A lone proline sits on a loop of RimI, the ribosomal protein S18 acetylase from Bacteroidota. Its ring is part of a site that also takes in several strands, a helix and a second, aromatic loop. A 69-residue minibinder lies across this site, making contact mainly through its first helix.

The target sequence: MKIRAYQSTDQAAVMELLRLNTPTYFAPEESQDLRYYLDNEREYYFVVEENGTVVGCGGFNCADCPPDTAKISWDIFHPDSQGKGLGTALLKYRLEQLQAMGICNVVVRTSQLVYCFYEKLGFKLVYQQPNYWAEGFDLYQMLLILEQTPFDTH

The starting binder: SEEYRVKKMLKEFYLDLELLKYFAKRDGKKASEYYKEWAKKYKKLYKKYGHFESLNELRKKIDEKLKED

A model of the two together, with the target as the first chain:
Amino acid sequence: MKIRAYQSTDQAAVMELLRLNTPTYFAPEESQDLRYYLDNEREYYFVVEENGTVVGCGGFNCADCPPDTAKISWDIFHPDSQGKGLGTALLKYRLEQLQAMGICNVVVRTSQLVYCFYEKLGFKLVYQQPNYWAEGFDLYQMLLILEQTPFDTH
Amino acid sequence: SEEYRVKKMLKEFYLDLELLKYFAKRDGKKASEYYKEWAKKYKKLYKKYGHFESLNELRKKIDEKLKED
């Protein structure tokens, strides 16, 4: 398993991951949202490879966030790759980078179908809204607080 | 479409308000402080999309909230 930076040549593979998780975890209209994100809003985005095949993706954004805050962005994994710890590995990979950048607040906007994954890794639910993404797909806005690095002991 | 994009941005903008409210409560800050931060983000949206009627309604709501302090 290899984590690497997303490249524009990965777009078709990432869109396929979304298709394979639709309608189970994503509403059909979200495909245009992901394409827009990849084209216009992407900052730090990564793919997970197994044997040269992209089987997962996810990133984070900081630019339009409150100070010391980042948002986890578009975590999508191949259905056949579930239960292998790939999501945990990619999240921990990103949290290490966010901590090194001095980020204290990590936010994810997910659904009632997926939130347990983030909760298990220490995220706490701070706001929810029924049918936010689409009918039957509720918003779970969750927050993780990262400790400051030992070097900065203020 | 651009109209669809604006609709999605507005929905995210309200989630940003909920996040700022949470931070303000956690940090013991006044409502005016997080409404001011929220209003700054609105100005970015308005600069690009201010010709959509939905942003005019949001502007009115922001002005009302800023007056409550």

A script chooses the substitutions, and each candidate is built on the current lead and compared with it. Every structure and every change in binding here is a model's prediction, with nothing measured.

What does K11L do to the starting design? The binder's Lys11 rests against the target's Tyr132 and hydrogen-bonds to its backbone. With leucine there, the candidate is much less likely to bind, by the model. Leu11 still meets Tyr132 and adds the target's Leu139, but the hydrogen bond is gone and the binder shifts. A hydrocarbon side chain cannot donate that bond, which probably helps locate the helix.

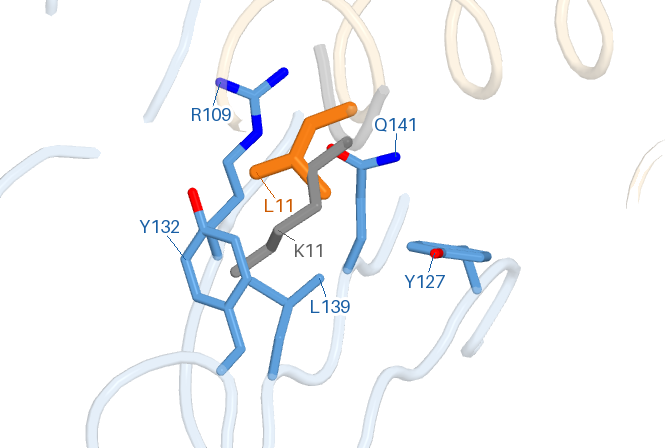
K11L near the target's Tyr132 and Leu139, with the old binder laid onto the new pose, the old side chain in gray, the new one in orange and target residues in blue. Each close-up shows one of several predicted models, with close polar atoms joined by dashes; the text goes by what most predictions agree on, which may be fewer bonds.

How does E18S fare? Glu18, further along the binder's first helix, lies against the target's Tyr127. The model finds the serine version less likely to bind. Ser18 keeps that contact and even gains a hydrogen bond to the target's Gln141, so the contacts do not explain the loss.

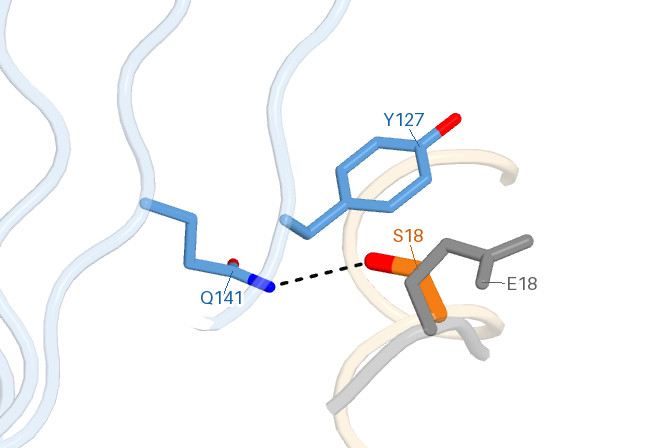
E18S with the target's Tyr127 and Gln141.

What about K8H + E12R + F23Y + E37K? The binder's Lys8 forms a salt bridge with the target's Asp33, and its Phe23 nestles among the target's Pro66, Thr69, Asn105 and Leu143. Glu12 and Glu37 only graze the target. This combination is less likely to bind, by the model. New salt bridges appear, including one from Arg12 to the target's Glu41, and Tyr23 hydrogen-bonds to Thr69 while leaving Leu143. However, both Lys8's bridge to Asp33 and the one from the binder's Arg5 disappear. Those losses may outweigh the gains, though no substitution can be singled out.

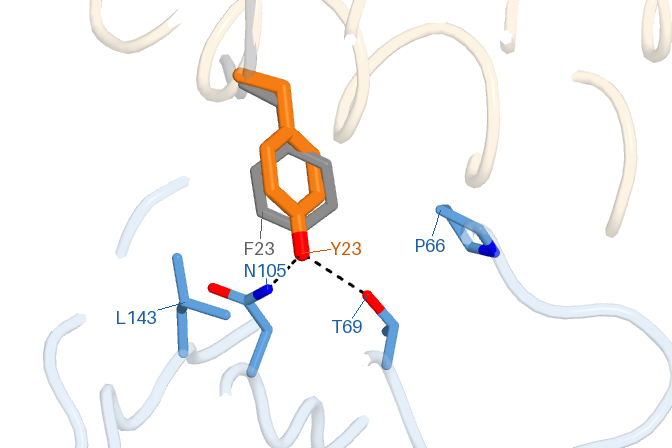
F23Y among the target's Pro66, Thr69, Asn105 and Leu143.

And L19K? The binder's Leu19 sits mid-interface, against the target's Pro66 and Val107. By the model, lysine makes the design far less likely to bind. No reliable placement of the binder emerges. Both target partners are nonpolar, and burying a charge against them would presumably be costly.

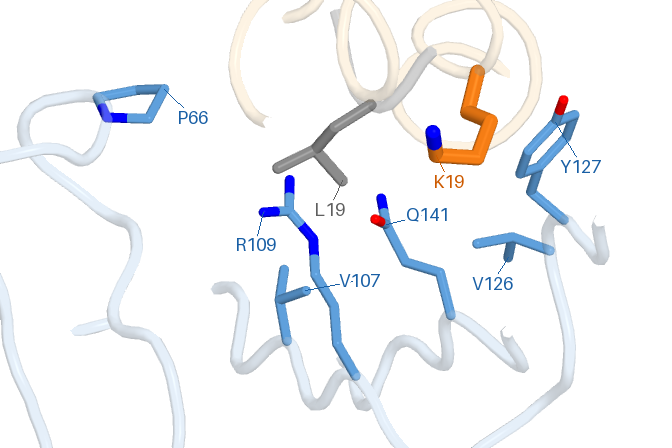
L19K with the target's Pro66, Val107 and Arg109.

What comes of Y4S + L15R + K41N + K44N? The binder's Tyr4 leans on the target's Gln32 and hydrogen-bonds to Asp33, while its Leu15 lies among the target's Arg109, Tyr127, Tyr132 and Leu139. On the binder's second helix, Lys41 brushes the target's Asp64 and Lys44 has no regular partner. The result is much less likely to bind, according to the model. Ser4 loses contact, and Arg5 loses its salt bridge. Arg15 keeps leucine's side-chain neighbors and hydrogen-bonds to the target's Gln129, but brings a positive charge near Arg109. Either the lost bridge or that charge could be responsible.

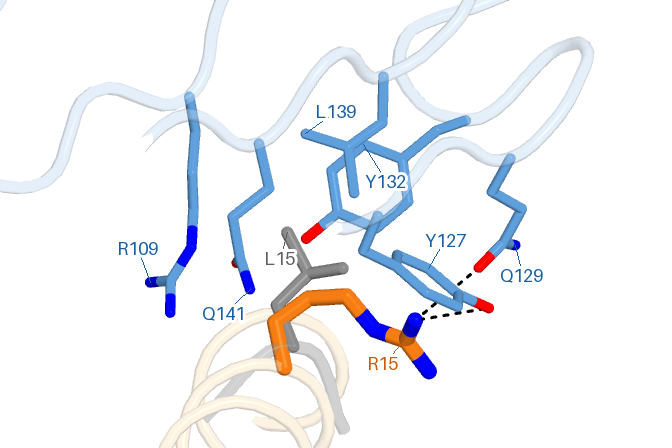
L15R with the target's Arg109, Tyr127, Gln129 and Tyr132.

How does the design respond to R5G + K11L + L15I + E18Q? The binder's Arg5 pairs with the target's Asp33 and rests on Tyr36, while the other positions face the target's Tyr132, Arg109 and Tyr127. The model rates this candidate far less likely to bind, and cannot settle on a pose. K11L was already damaging alone, and glycine removes a salt bridge while tending to loosen a helix, but their shares are unknown.

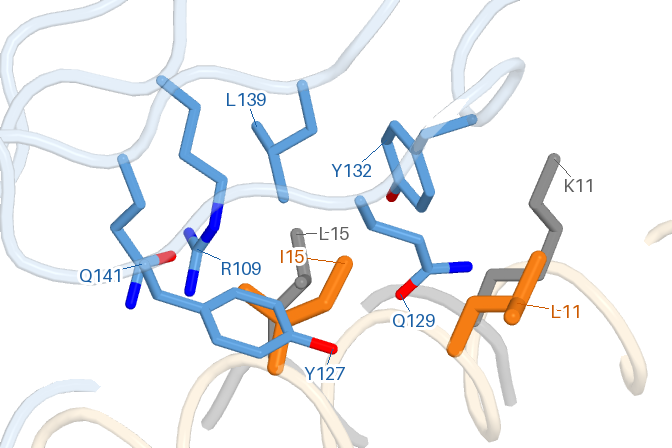
L15I and K11L near the target's Arg109, Tyr127, Tyr132 and Leu139.

What happens with Y4K? Tyr4, near the binder's N-terminus, touches the target's Gln32 and Asp33. The candidate is about as likely to bind as before, by the model, so the starting design remains the current lead. Lys4 just skims Gln32, with no hydrogen bond to Asp33, and the binder's Phe23 slips off the target's Pro66. Tyrosine's contacts here appear dispensable.

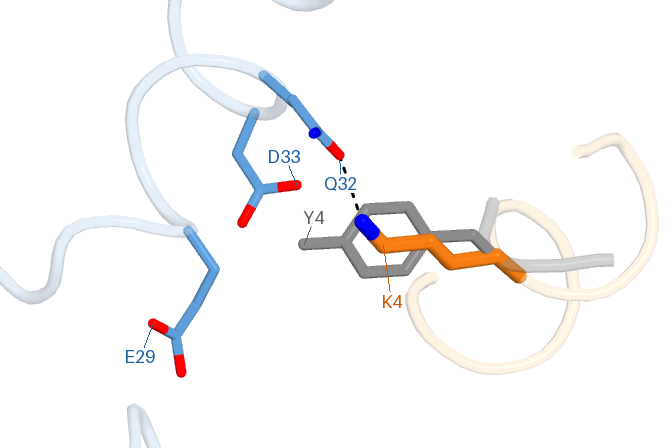
Y4K beside the target's Glu29, Gln32 and Asp33.

Where does Y22E take the design? The binder's Tyr22 lies over Val126 and Leu143 on the target's strands. With glutamate, the design is more likely to bind, by the model, and it becomes the current lead. Glu22 keeps Val126, gives up Leu143 and gains no salt bridge. The contacts offer no clear explanation, though a smaller, polar side chain may suit this spot better than a ring.

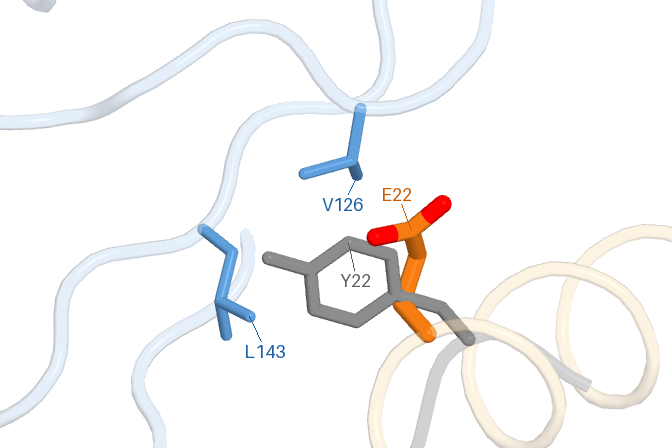
Y22E over the target's Val126 and Leu143.

Does E22D change anything? The binder's new Glu22 touches the target's Val126, and aspartate is one carbon shorter. The model finds it about equally likely to bind, and Glu22 stays. Asp22 reaches the same valine, suggesting that the exact length of the acid matters little.

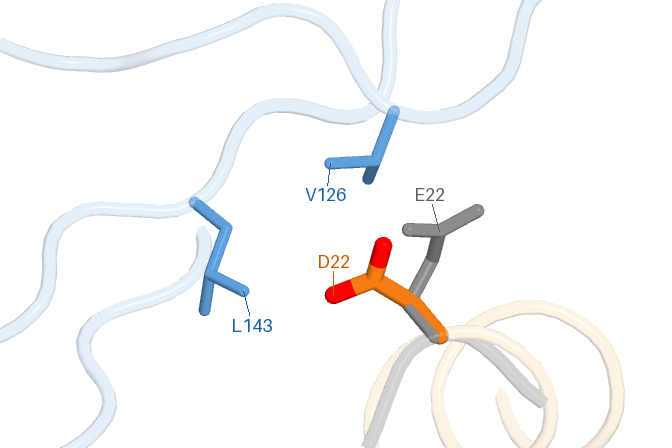
E22D with the target's Val126 and Leu143.

What is the effect of L15A + A31P + W38Y + E57P? The binder's Leu15 contacts the target's Arg109, Tyr127, Tyr132 and Leu139, and its backbone hydrogen-bonds to Gln141. In the current lead, Trp38 on the second helix lies against the target's Cys65 and Pro66. Ala31 and Glu57, on the second and third helices, make no lasting contact.

By the model, this candidate is more likely to bind, and all four substitutions carry forward. Ala15 retains only Arg109 and the bond to Gln141, Tyr38 contacts the target faintly, and the binder's Lys41 loses a salt bridge to the target's Asp64. Meanwhile, Lys11 adds a hydrogen bond from its own backbone to the target's Tyr132. The helix may sit closer, or the prolines may adjust the fold, but the credit cannot be divided.

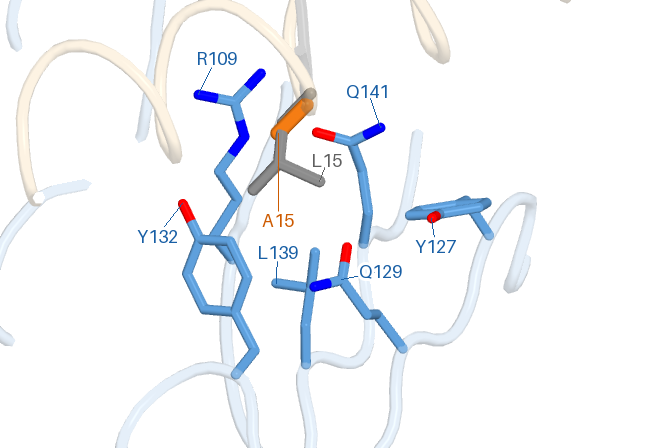
L15A with the target's Arg109, Tyr127, Tyr132, Leu139 and Gln141.

How does R5A play out? The binder's Arg5 bridges to Asp33 and rests against Tyr36, both on the target's helix. Alanine leaves the design far less likely to bind, by the model. Ala5 still touches Tyr36, but the salt bridge is lost, and the binder's Glu12 ends up near the target's similarly charged Glu41. The arginine probably anchors this end of the binder.

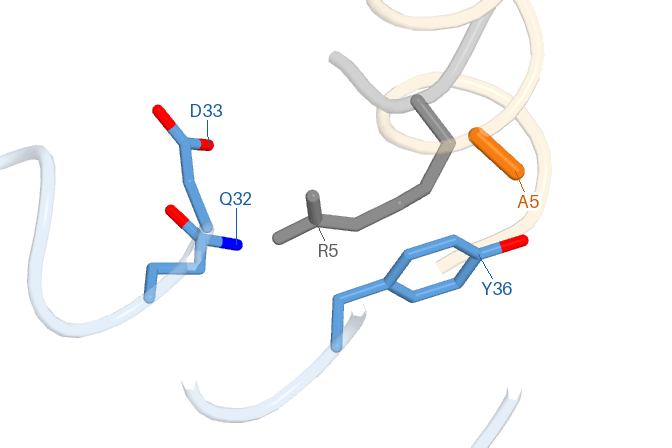
R5A facing the target's Gln32, Asp33 and Tyr36.

What about K11Y? The binder's Lys11 now hydrogen-bonds to the target's Tyr132 through both backbone and side chain. The model judges the tyrosine version less likely to bind. Tyr11 keeps the packing and the bond from its backbone, but loses the side-chain bond. Leucine lost that bond too, which points to lysine's amine as the useful feature.

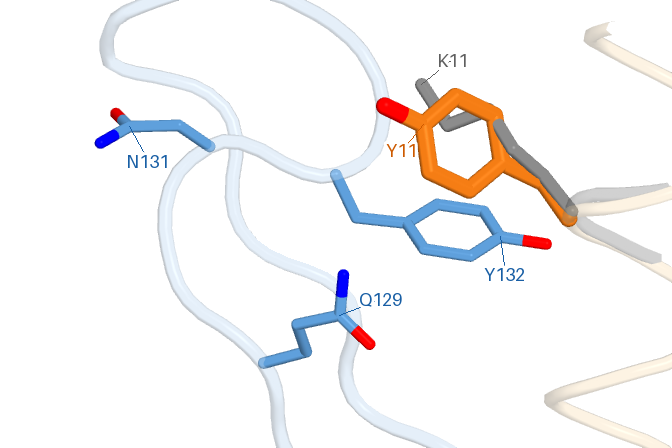
K11Y near the target's Gln129, Asn131 and Tyr132.

What follows from R5W + Y14A + E18M + E22V? Besides Arg5's hold on the target's Asp33, the binder's Tyr14 grazes the target's Tyr127 and Gln129, Glu18 meets Tyr127, and Glu22 meets Val126. Together, the substitutions make the design less likely to bind, by the model. Met18 and Val22 keep their partners, while Ala14 loses touch. Trp5 spreads over Gln32, Asp33 and Tyr36, but neither it nor the binder's Lys8 makes a salt bridge. Packing may be an incomplete replacement for charge pairing, although the other substitutions could contribute.

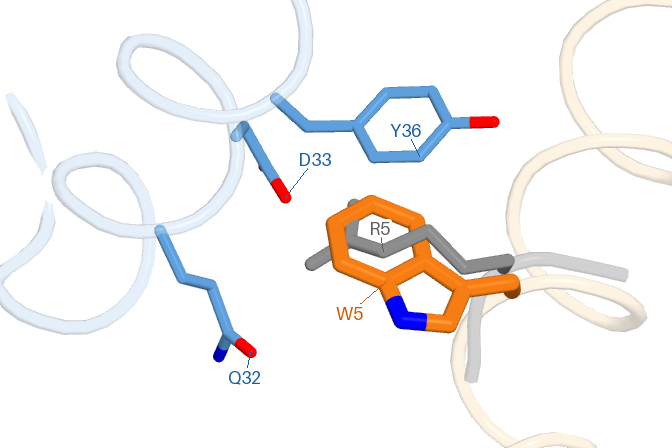
R5W with the target's Gln32, Asp33 and Tyr36.

And Y4D + R5L + D16Y + E18K? The binder's Tyr4 and Arg5 both engage the target's Asp33, its Asp16 forms salt bridges with the target's Lys71 and Arg109, and its Glu18 touches Tyr127. This candidate is much less likely to bind, by the model. It has no dependable pose. Removing the charges at positions 5 and 16 while placing an acid near Asp33 plausibly spoils the electrostatic match, though the individual effects cannot be separated.

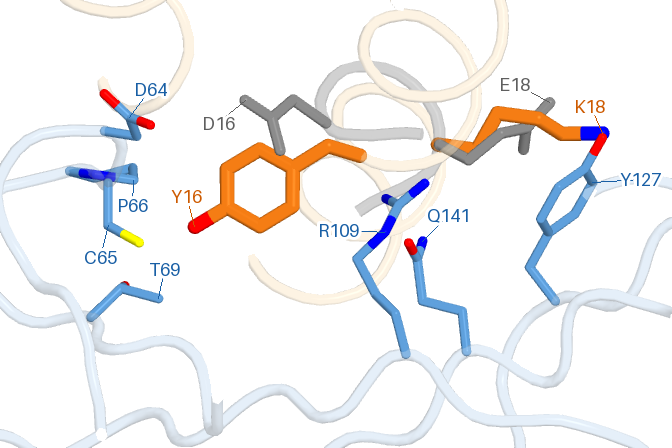
D16Y and E18K with the target's Pro66, Arg109, Tyr127 and Gln141.

What does A15I + R26Q + Y38F + K41R do? The binder's Ala15 contacts the target's Arg109 and Gln141, and its Arg26 hydrogen-bonds to Asn105. Tyr38 and Lys41 skim the target loop around Asp64. The model sees the design as no more or less likely to bind, and the current lead stands. Ile15 regains the neighbors leucine had, Phe38 meets Pro66, and Arg41 hydrogen-bonds to Asp64's backbone, while Gln26 lets go of Asn105. Gains and losses may cancel, or these contacts may simply count for little.

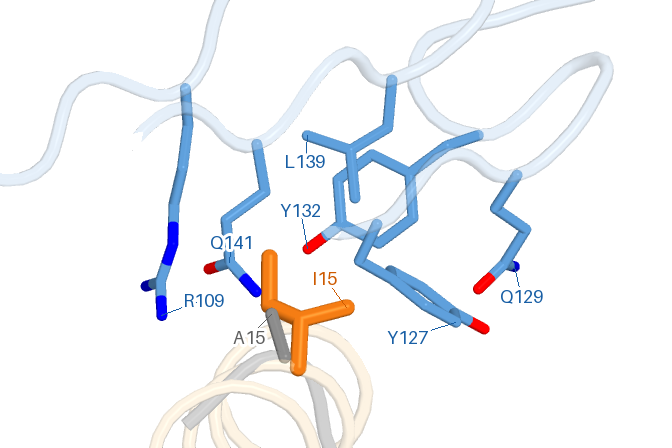
A15I among the target's Arg109, Tyr127, Tyr132, Leu139 and Gln141.

How does E12F turn out? The binder's Glu12 has only glancing contact with the target's Arg109 and Tyr132. With phenylalanine, it is less likely to bind, by the model. Phe12 reaches the target's Trp133, and the binder's Phe23 returns to Pro66, so the listed packing does not account for the drop. Perhaps an acid near Arg109 helps even without a steady salt bridge.

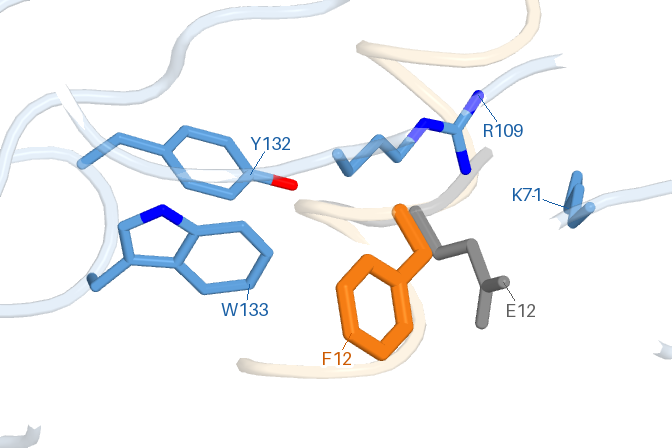
E12F near the target's Lys71, Arg109, Tyr132 and Trp133.

The best design overall carries L15A + Y22E + A31P + W38Y + E57P. By the model, it is far more likely to bind than the starting design, and its interface is predicted with confidence.

The final sequence: SEEYRVKKMLKEFYADLELLKEFAKRDGKKPSEYYKEYAKKYKKLYKKYGHFESLNPLRKKIDEKLKED

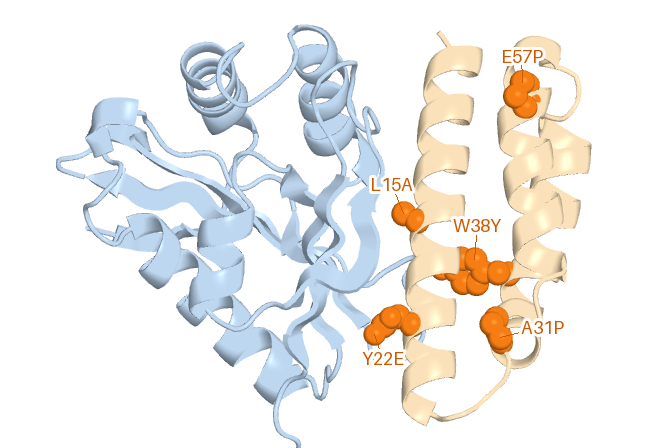
The final complex, with the target in pale blue, the binder in pale orange and side chains that differ from the start as orange spheres.

For this target, the predictions favor one helix that pairs charges and presents a nonpolar middle. The clearest preferences are the binder's Arg5 against the target's Asp33, its Lys11 hydrogen-bonding to the backbone of the target's Tyr132, and its Leu19 against the target's Pro66 and Val107. The binder's Lys8 and Asp16 add salt bridges, to Asp33 and to Lys71 and Arg109 respectively, while Leu20 and Phe23 extend the nonpolar face, though none of these was changed alone.

Elsewhere on the binder, the predictions favor glutamate at 12 and 18, and either acid over tyrosine at 22. Position 4 accepts lysine, and position 15 can hold alanine or isoleucine in the combinations tried. They disfavor stripping the charge from 5, putting leucine or tyrosine at 11, adding phenylalanine at 12 and burying lysine at 19. Extra contacts alone are a poor guide here, since both predicted improvements came with smaller side chains at the interface.